# A minibinder for an FmdB zinc ribbon protein

Our target is the regulatory protein FmdB zinc ribbon domain-containing protein from Pseudomonadota.

Target sequence: MVGNEEKYRRMALRRAEGYREPSPPKRPVAAAESYLVAHACFTCRKSFKVHPREEGKAKCPSCAGELHVMGRSFKAPPMKDKEQWMKVQALFAHGLRFFSYRSYPGAPKLPARFKEVERFVAEHPNHPFRVAEPNIRLQPTG

Starting binder sequence: QPVKYLPAKSPDEMEDAFGRMMLWARKKGLPEIVEELMEIKRKINQAEERGIPVKANKEEGSVHFPALSDEDQRFLYELLQEVKKDEQ

Structure prediction before any mutation:
Amino acid sequence: MVGNEEKYRRMALRRAEGYREPSPPKRPVAAAESYLVAHACFTCRKSFKVHPREEGKAKCPSCAGELHVMGRSFKAPPMKDKEQWMKVQALFAHGLRFFSYRSYPGAPKLPARFKEVERFVAEHPNHPFRVAEPNIRLQPTG
Amino acid sequence: QPVKYLPAKSPDEMEDAFGRMMLWARKKGLPEIVEELMEIKRKINQAEERGIPVKANKEEGSVHFPALSDEDQRFLYELLQEVKKDEQ
């Protein structure tokens, strides 16, 4: 036990100090494939799977507005459910993205109601789904 | 020389692998490893927003994160191998 755990502590410390060890052999590279990612338009309350862009933002096909990358496990609420879309947008504006809890064991469950979002964010400043900078311009207005 | 490819068939398998690595690190009491994994996931997610997604080859069972440094990918590779060994 001690040997493997100490090894990993030493690895982390050496990386922080810029130390580099010889790498294991490379695997052969076959053609790599990109994949589609869920995007959302908060104006239209719609979700689309598109390729992410290096420059600019994808545009909503319904309104030409900005599409936002939501996270691999995003499941869009029904278009008519305005409260749930406001909740999603508020969480997004706070820098949260929508991932599987499998990849974040023990993550607090996201709130069920829009009115709970501000308390939730304040109570969980280190929530693992918060992976982007807050953007106040994306806060919902209704 | 650098490790650029991880043994996983899809981005979804890598999500599962991150979960296993996080659990392993918590069980071992290794907060430095947990912090490193969280930072790596932030890099991956921000790169995806910028249009630099993970690449995968299902036939070879390999995944590549173009936005990560060679050191980050080697770290993930070595840690995942250790986690798999402990699961057996």

All structures and outcomes here are computed rather than measured, and real binding may differ.

## The N-terminal loop and helices 1 and 2

We begin with P2S, which leaves predicted affinity about the same. In the binder's opening loop, Pro2 only grazes target Ser23, and serine is similarly marginal against target Glu21. The starting design remains our best so far, the incumbent.

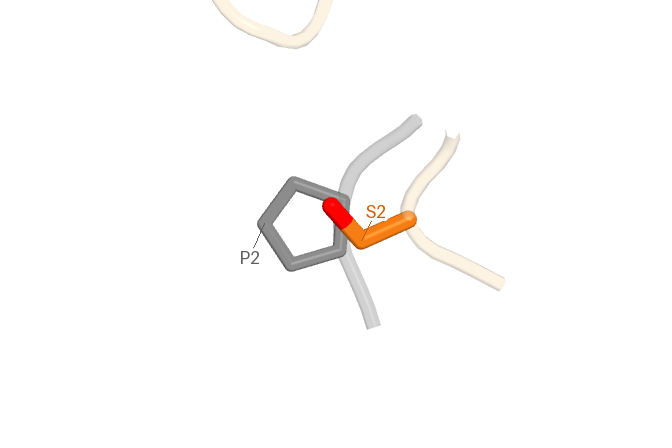
P2S, with the old binder overlaid on the new pose, the old side chain gray and the new one orange; target residues, blue in close-ups, are too distant to appear here. The close-ups each come from a single predicted structure, whose polar contacts are dashed; only those that persist from model to model count as bonds in the text.

Next comes E15D, and predicted affinity is higher. On helix 1, Glu15 hydrogen-bonds to target Ser103. The shorter aspartate keeps that partner, adds a backbone hydrogen bond to it and forms a salt bridge with target Arg72, which plausibly explains the gain. We carry Asp15 forward.

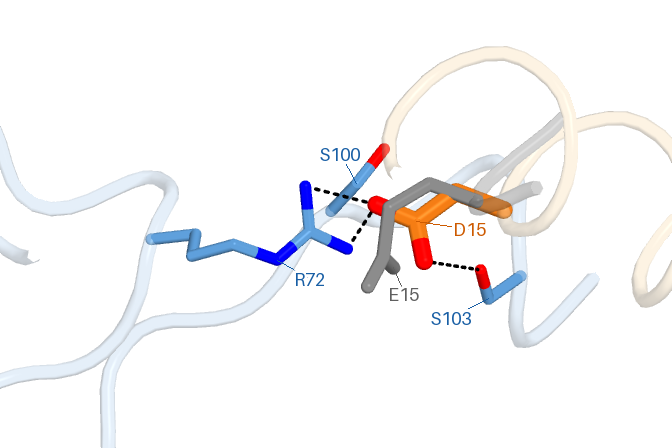
E15D beside target Arg72, Ser100 and Ser103.

On helix 2, N45F is predicted to stabilize the complex. Asn45 touches target Phe99 and Val131 and hydrogen-bonds to Tyr104. Phenylalanine gives up that bond but extends to target Val69 and Arg97, suggesting that a ring covers this largely nonpolar patch well. This design becomes the incumbent.

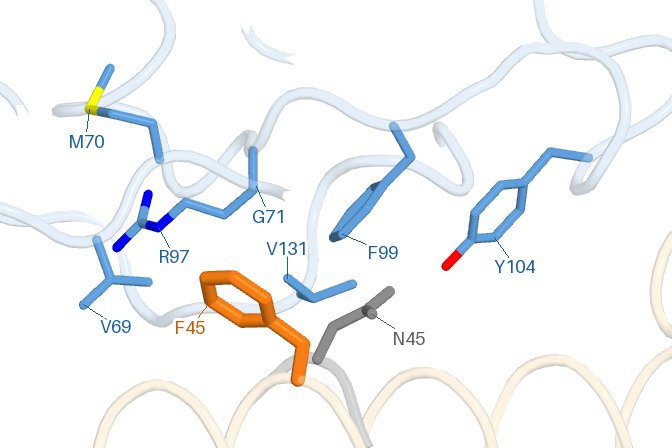
N45F among target Val69, Arg97, Phe99, Tyr104 and Val131.

E32Q, on the same helix, is predicted to be tolerated, without benefit. Glu32 rests against target Arg9 and Leu13, whereas glutamine only brushes Arg9. Salt bridges appearing on binder helix 3 may offset the loss. We keep glutamate.

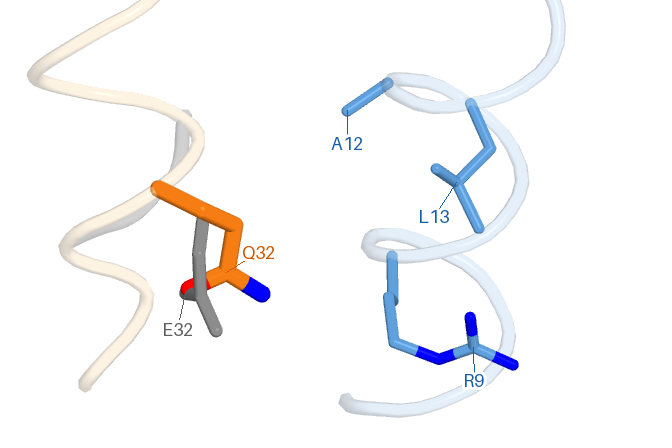
E32Q near target Arg9, Ala12 and Leu13.

## Strand 1, its preceding loop and helix 2

With K55R, the design is level with the incumbent by the score. Lys55 on strand 1 contacts target Ala32, while arginine hardly reaches target Ser34. Neither makes a salt bridge, and lysine stays.

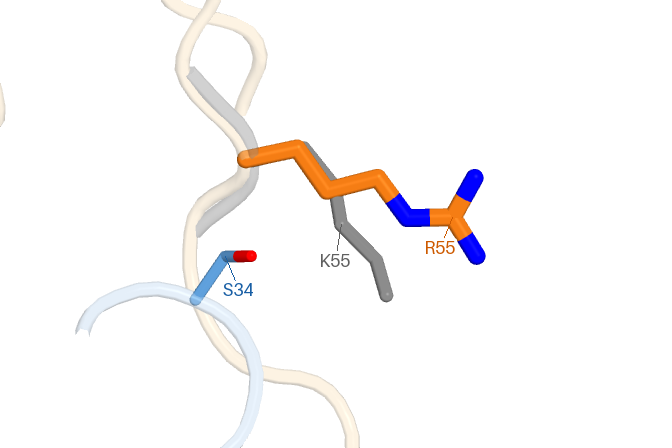
K55R near target Ser34, with the old binder overlaid on the new pose.

Back on helix 2, K41M is expected to help. Lys41 hydrogen-bonds to target Ser103 and leans on Tyr104; methionine keeps only the tyrosine contact. Elsewhere, binder Asp12 pairs with target Arg102 and binder Met14 meets target Tyr35 and Arg72, although binder Asp15 loses its salt bridge. The gain may come from a nonpolar neighbor for the tyrosine ring, or from these helix 1 adjustments. Met41 joins the incumbent.

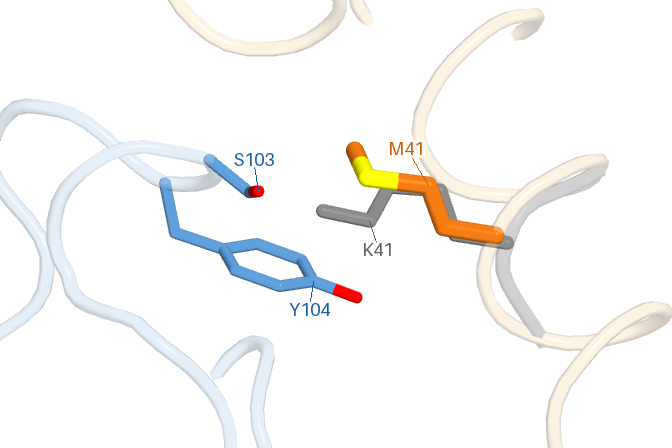
K41M beside target Ser103 and Tyr104.

Now take V54P, in the loop before strand 1: predicted affinity is lower. Val54 lies against target Tyr35, and their backbones share a hydrogen bond. In this design proline loses the bond and most of the contact, a likely source of the penalty. We set the design aside.

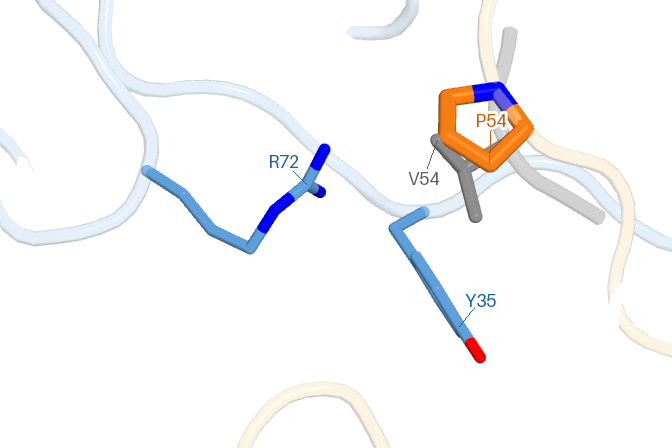
V54P with target Tyr35 and Arg72.

What about restoring asparagine with F45N? The change is predicted to be neutral. The ring's broad contact shrinks to target Phe99, but asparagine hydrogen-bonds to target Arg72 and Tyr104. With Met41 now in the binder, polar contacts apparently compensate for the lost surface. The incumbent keeps Phe45.

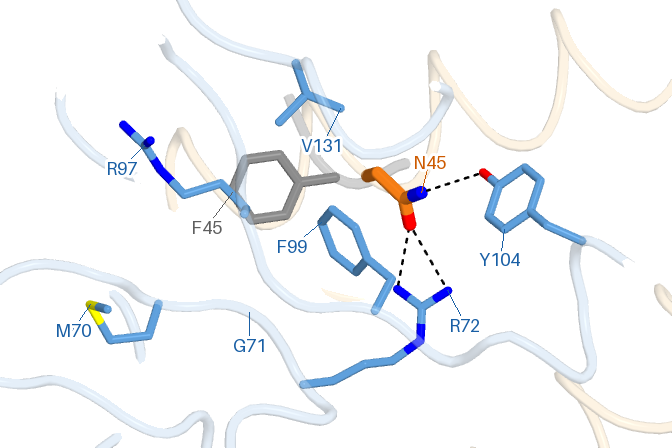
F45N among target Arg72, Phe99, Tyr104 and Val131.

## The helical faces and the loop beside target Tyr35

P11Y, on helix 1, is predicted to be severely damaging. Pro11 nestles against target Tyr35 and Arg72, while tyrosine retains only Arg72. Binder Met14 also loses both of these partners, so the bulky ring probably disrupts a close fit. Proline stays.

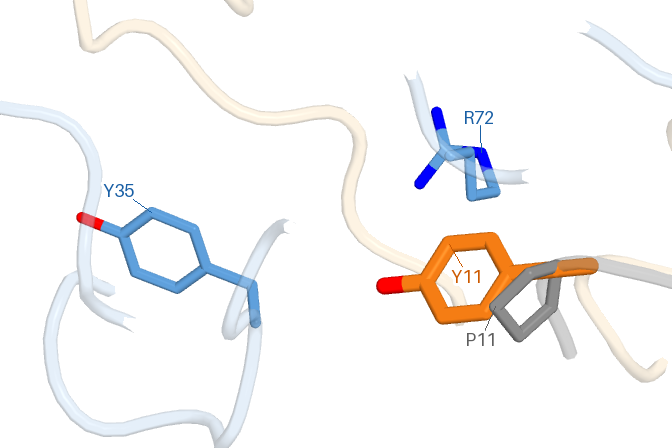
P11Y beside target Tyr35 and Arg72.

On helix 3, E78D is expected neither to help nor to hurt. Aspartate loses Glu78's salt bridge to target Lys7 but preserves the backbone hydrogen bond to target Tyr8. That bridge seems dispensable, and the incumbent stands.

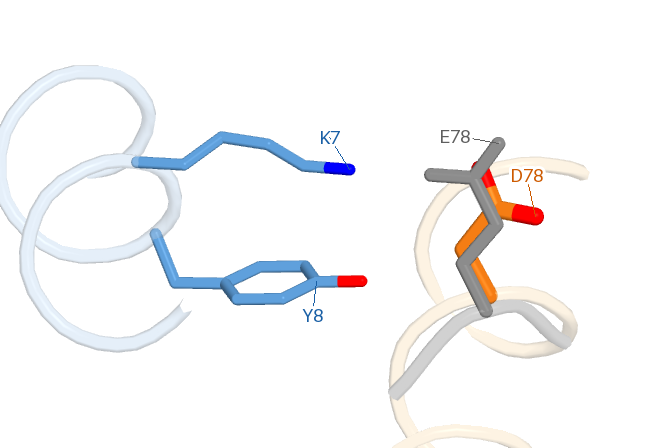
E78D with target Lys7 and Tyr8.

Combining two familiar changes, F45N/V54P, leaves predicted affinity essentially unchanged. Binder Asn45 again trades nonpolar contact for hydrogen bonds to target Arg72 and Tyr104. This time Pro54 preserves valine's contact and backbone bond with target Tyr35, so proline's effect appears to depend on how the loop sits. We do not adopt this pair.

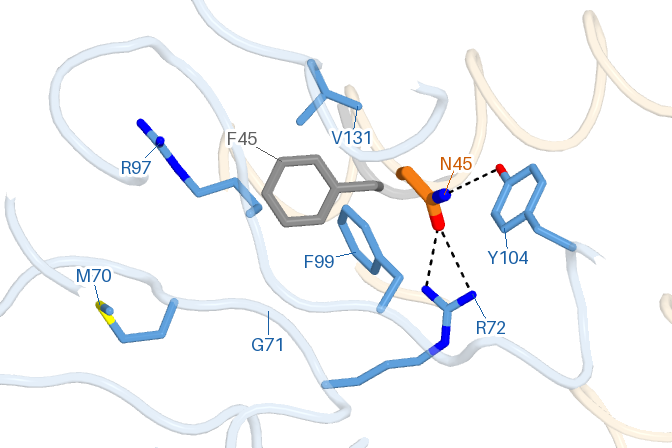
F45N, from F45N/V54P, among target Arg72, Phe99, Tyr104 and Val131.

Returning to helix 1, D15T roughly ties with the incumbent by the score. Threonine keeps the backbone hydrogen bond to target Ser103, loses the side-chain one, and touches target Arg102 instead of Ser100. A small polar residue seems sufficient in this setting, though we retain aspartate.

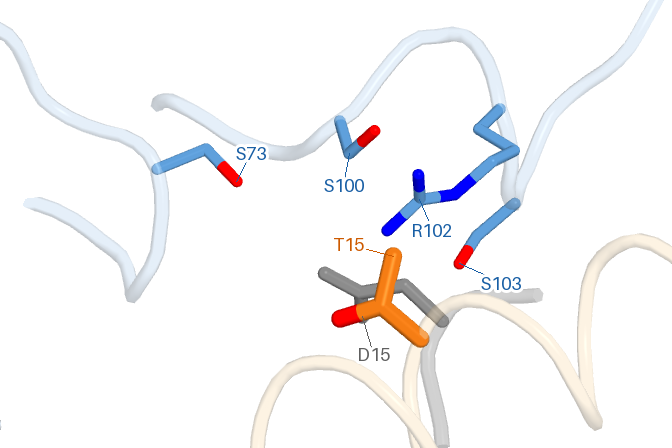
D15T near target Ser73, Ser100, Arg102 and Ser103.

M22I/E48N is predicted to destabilize the complex greatly. On helix 1, isoleucine contacts target Pro105, as methionine does. On helix 2, asparagine loses Glu48's salt bridge to target Arg72 and only skims Val37, Pro52 and Val69. The arginine pairs instead with binder Asp12 and Asp15, while binder Met14 loses target Tyr35 and Arg72. Losing Glu48 looks the likelier cause, but we cannot separate the changes, and neither is kept.

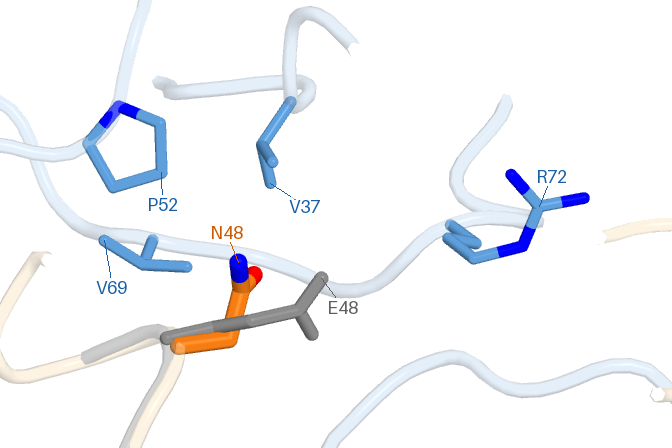
E48N, from M22I/E48N, with target Val37, Pro52, Val69 and Arg72.

## Strand 1, helix 3 and the tip of helix 2

A56S makes little difference to predicted affinity. Alanine and serine both touch target Tyr35 and share a backbone hydrogen bond with target Glu33. The hydroxyl gains no evident partner, and alanine stays.

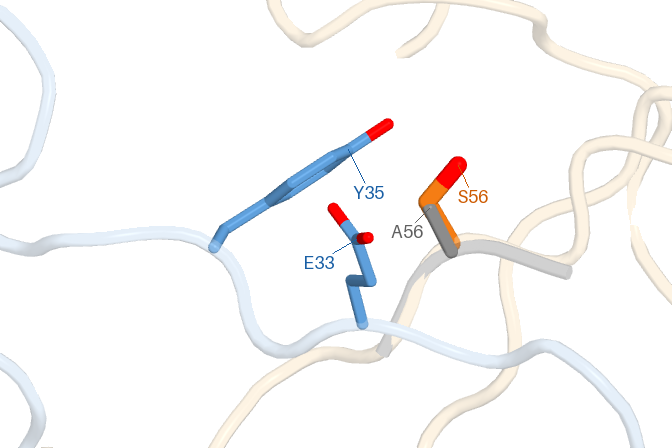
A56S beside target Glu33 and Tyr35.

On helix 3, D72Y is expected to hurt. Asp72 forms salt bridges with target Arg15 and Arg20, whereas tyrosine lies against target Gly18 and Tyr19. Ring contact seems a poor substitute for negative charge on this basic surface, so we keep aspartate.

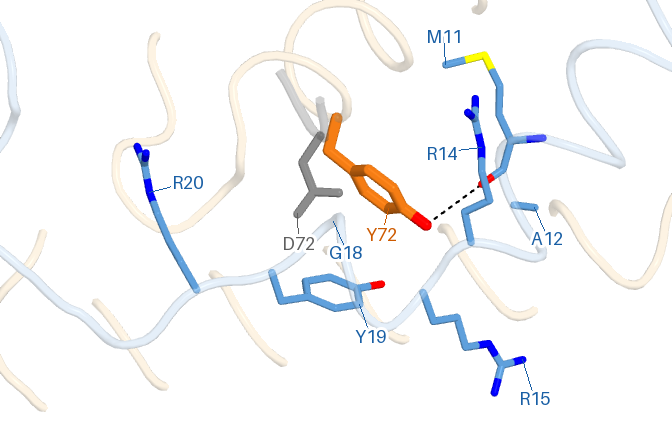
D72Y among target Arg15, Gly18, Tyr19 and Arg20.

The design carrying E49A/V54P is superior by the score. On helix 2, Glu49 touches target Val69 and forms a salt bridge with Arg97; alanine simply rests against that arginine. Pro54 maintains valine's contact and backbone bond with target Tyr35. The pose also shifts, with binder Asp15 regaining target Arg72 and binder Met22 reaching target Tyr104. The local contacts do not explain the gain, which may come from this reseating. Both changes enter the incumbent, and neither gets sole credit.

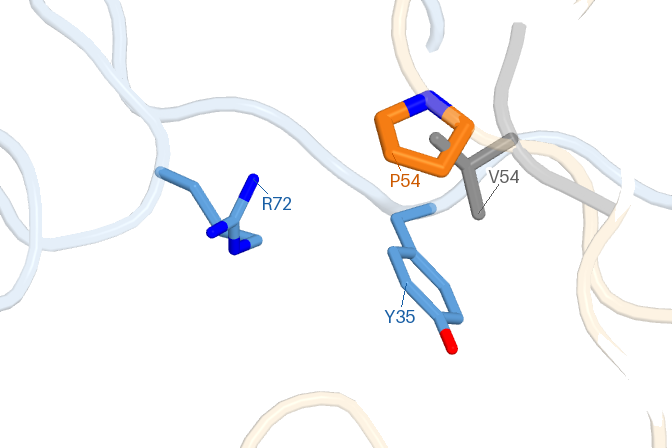
V54P, from E49A/V54P, beside target Tyr35 and Arg72.

On strand 1, A56M is predicted to be tolerated but no better. Methionine repeats alanine's backbone bond to target Glu33 and its contact with Tyr35, although binder Pro54 loses its own backbone bond. As with serine, the main chain seems to matter more than the side chain. The incumbent is unchanged.

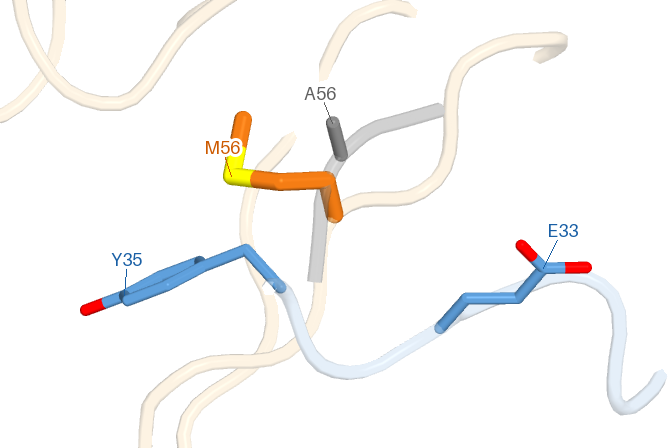
A56M beside target Glu33 and Tyr35.

## The whole interface

The best design of the series carries E15D/K41M/N45F/E49A/V54P. Its predicted affinity is far higher than that of the start, and its interface is modelled with confidence.

Final binder sequence: QPVKYLPAKSPDEMDDAFGRMMLWARKKGLPEIVEELMEIMRKIFQAEARGIPPKANKEEGSVHFPALSDEDQRFLYELLQEVKKDEQ

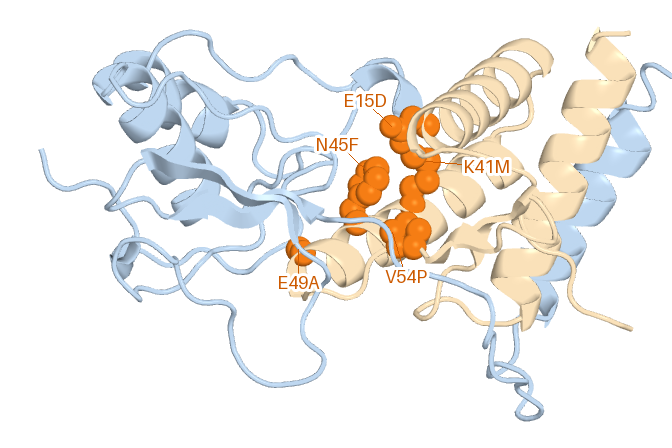
The final complex, with the target pale blue, the binder pale orange and side chains that differ from the start as orange spheres.

So what does this target want? Around target Tyr35 and Arg72, the predictions favor a close fit: compact Pro11 on the binder, Met14 alongside it, and probably an acidic Glu48. They also favor backbone pairing from binder positions 54 and 56 to target Tyr35 and Glu33. Binder position 56 accepts alanine, serine or methionine, while Pro54 depends on its setting and fares best with Ala49.

Along target Ser100 to Pro105, the predictions favor a short polar residue at binder position 15 and methionine at 41. Binder Phe45 suits the patch around target Phe99 and Val131, although asparagine does about as well once Met41 is present. By target Arg15, the preference is for an acid at binder position 72.

The changes to avoid, by these predictions, are tyrosine at binder position 11 or 72, the M22I/E48N pair, and V54P on its own.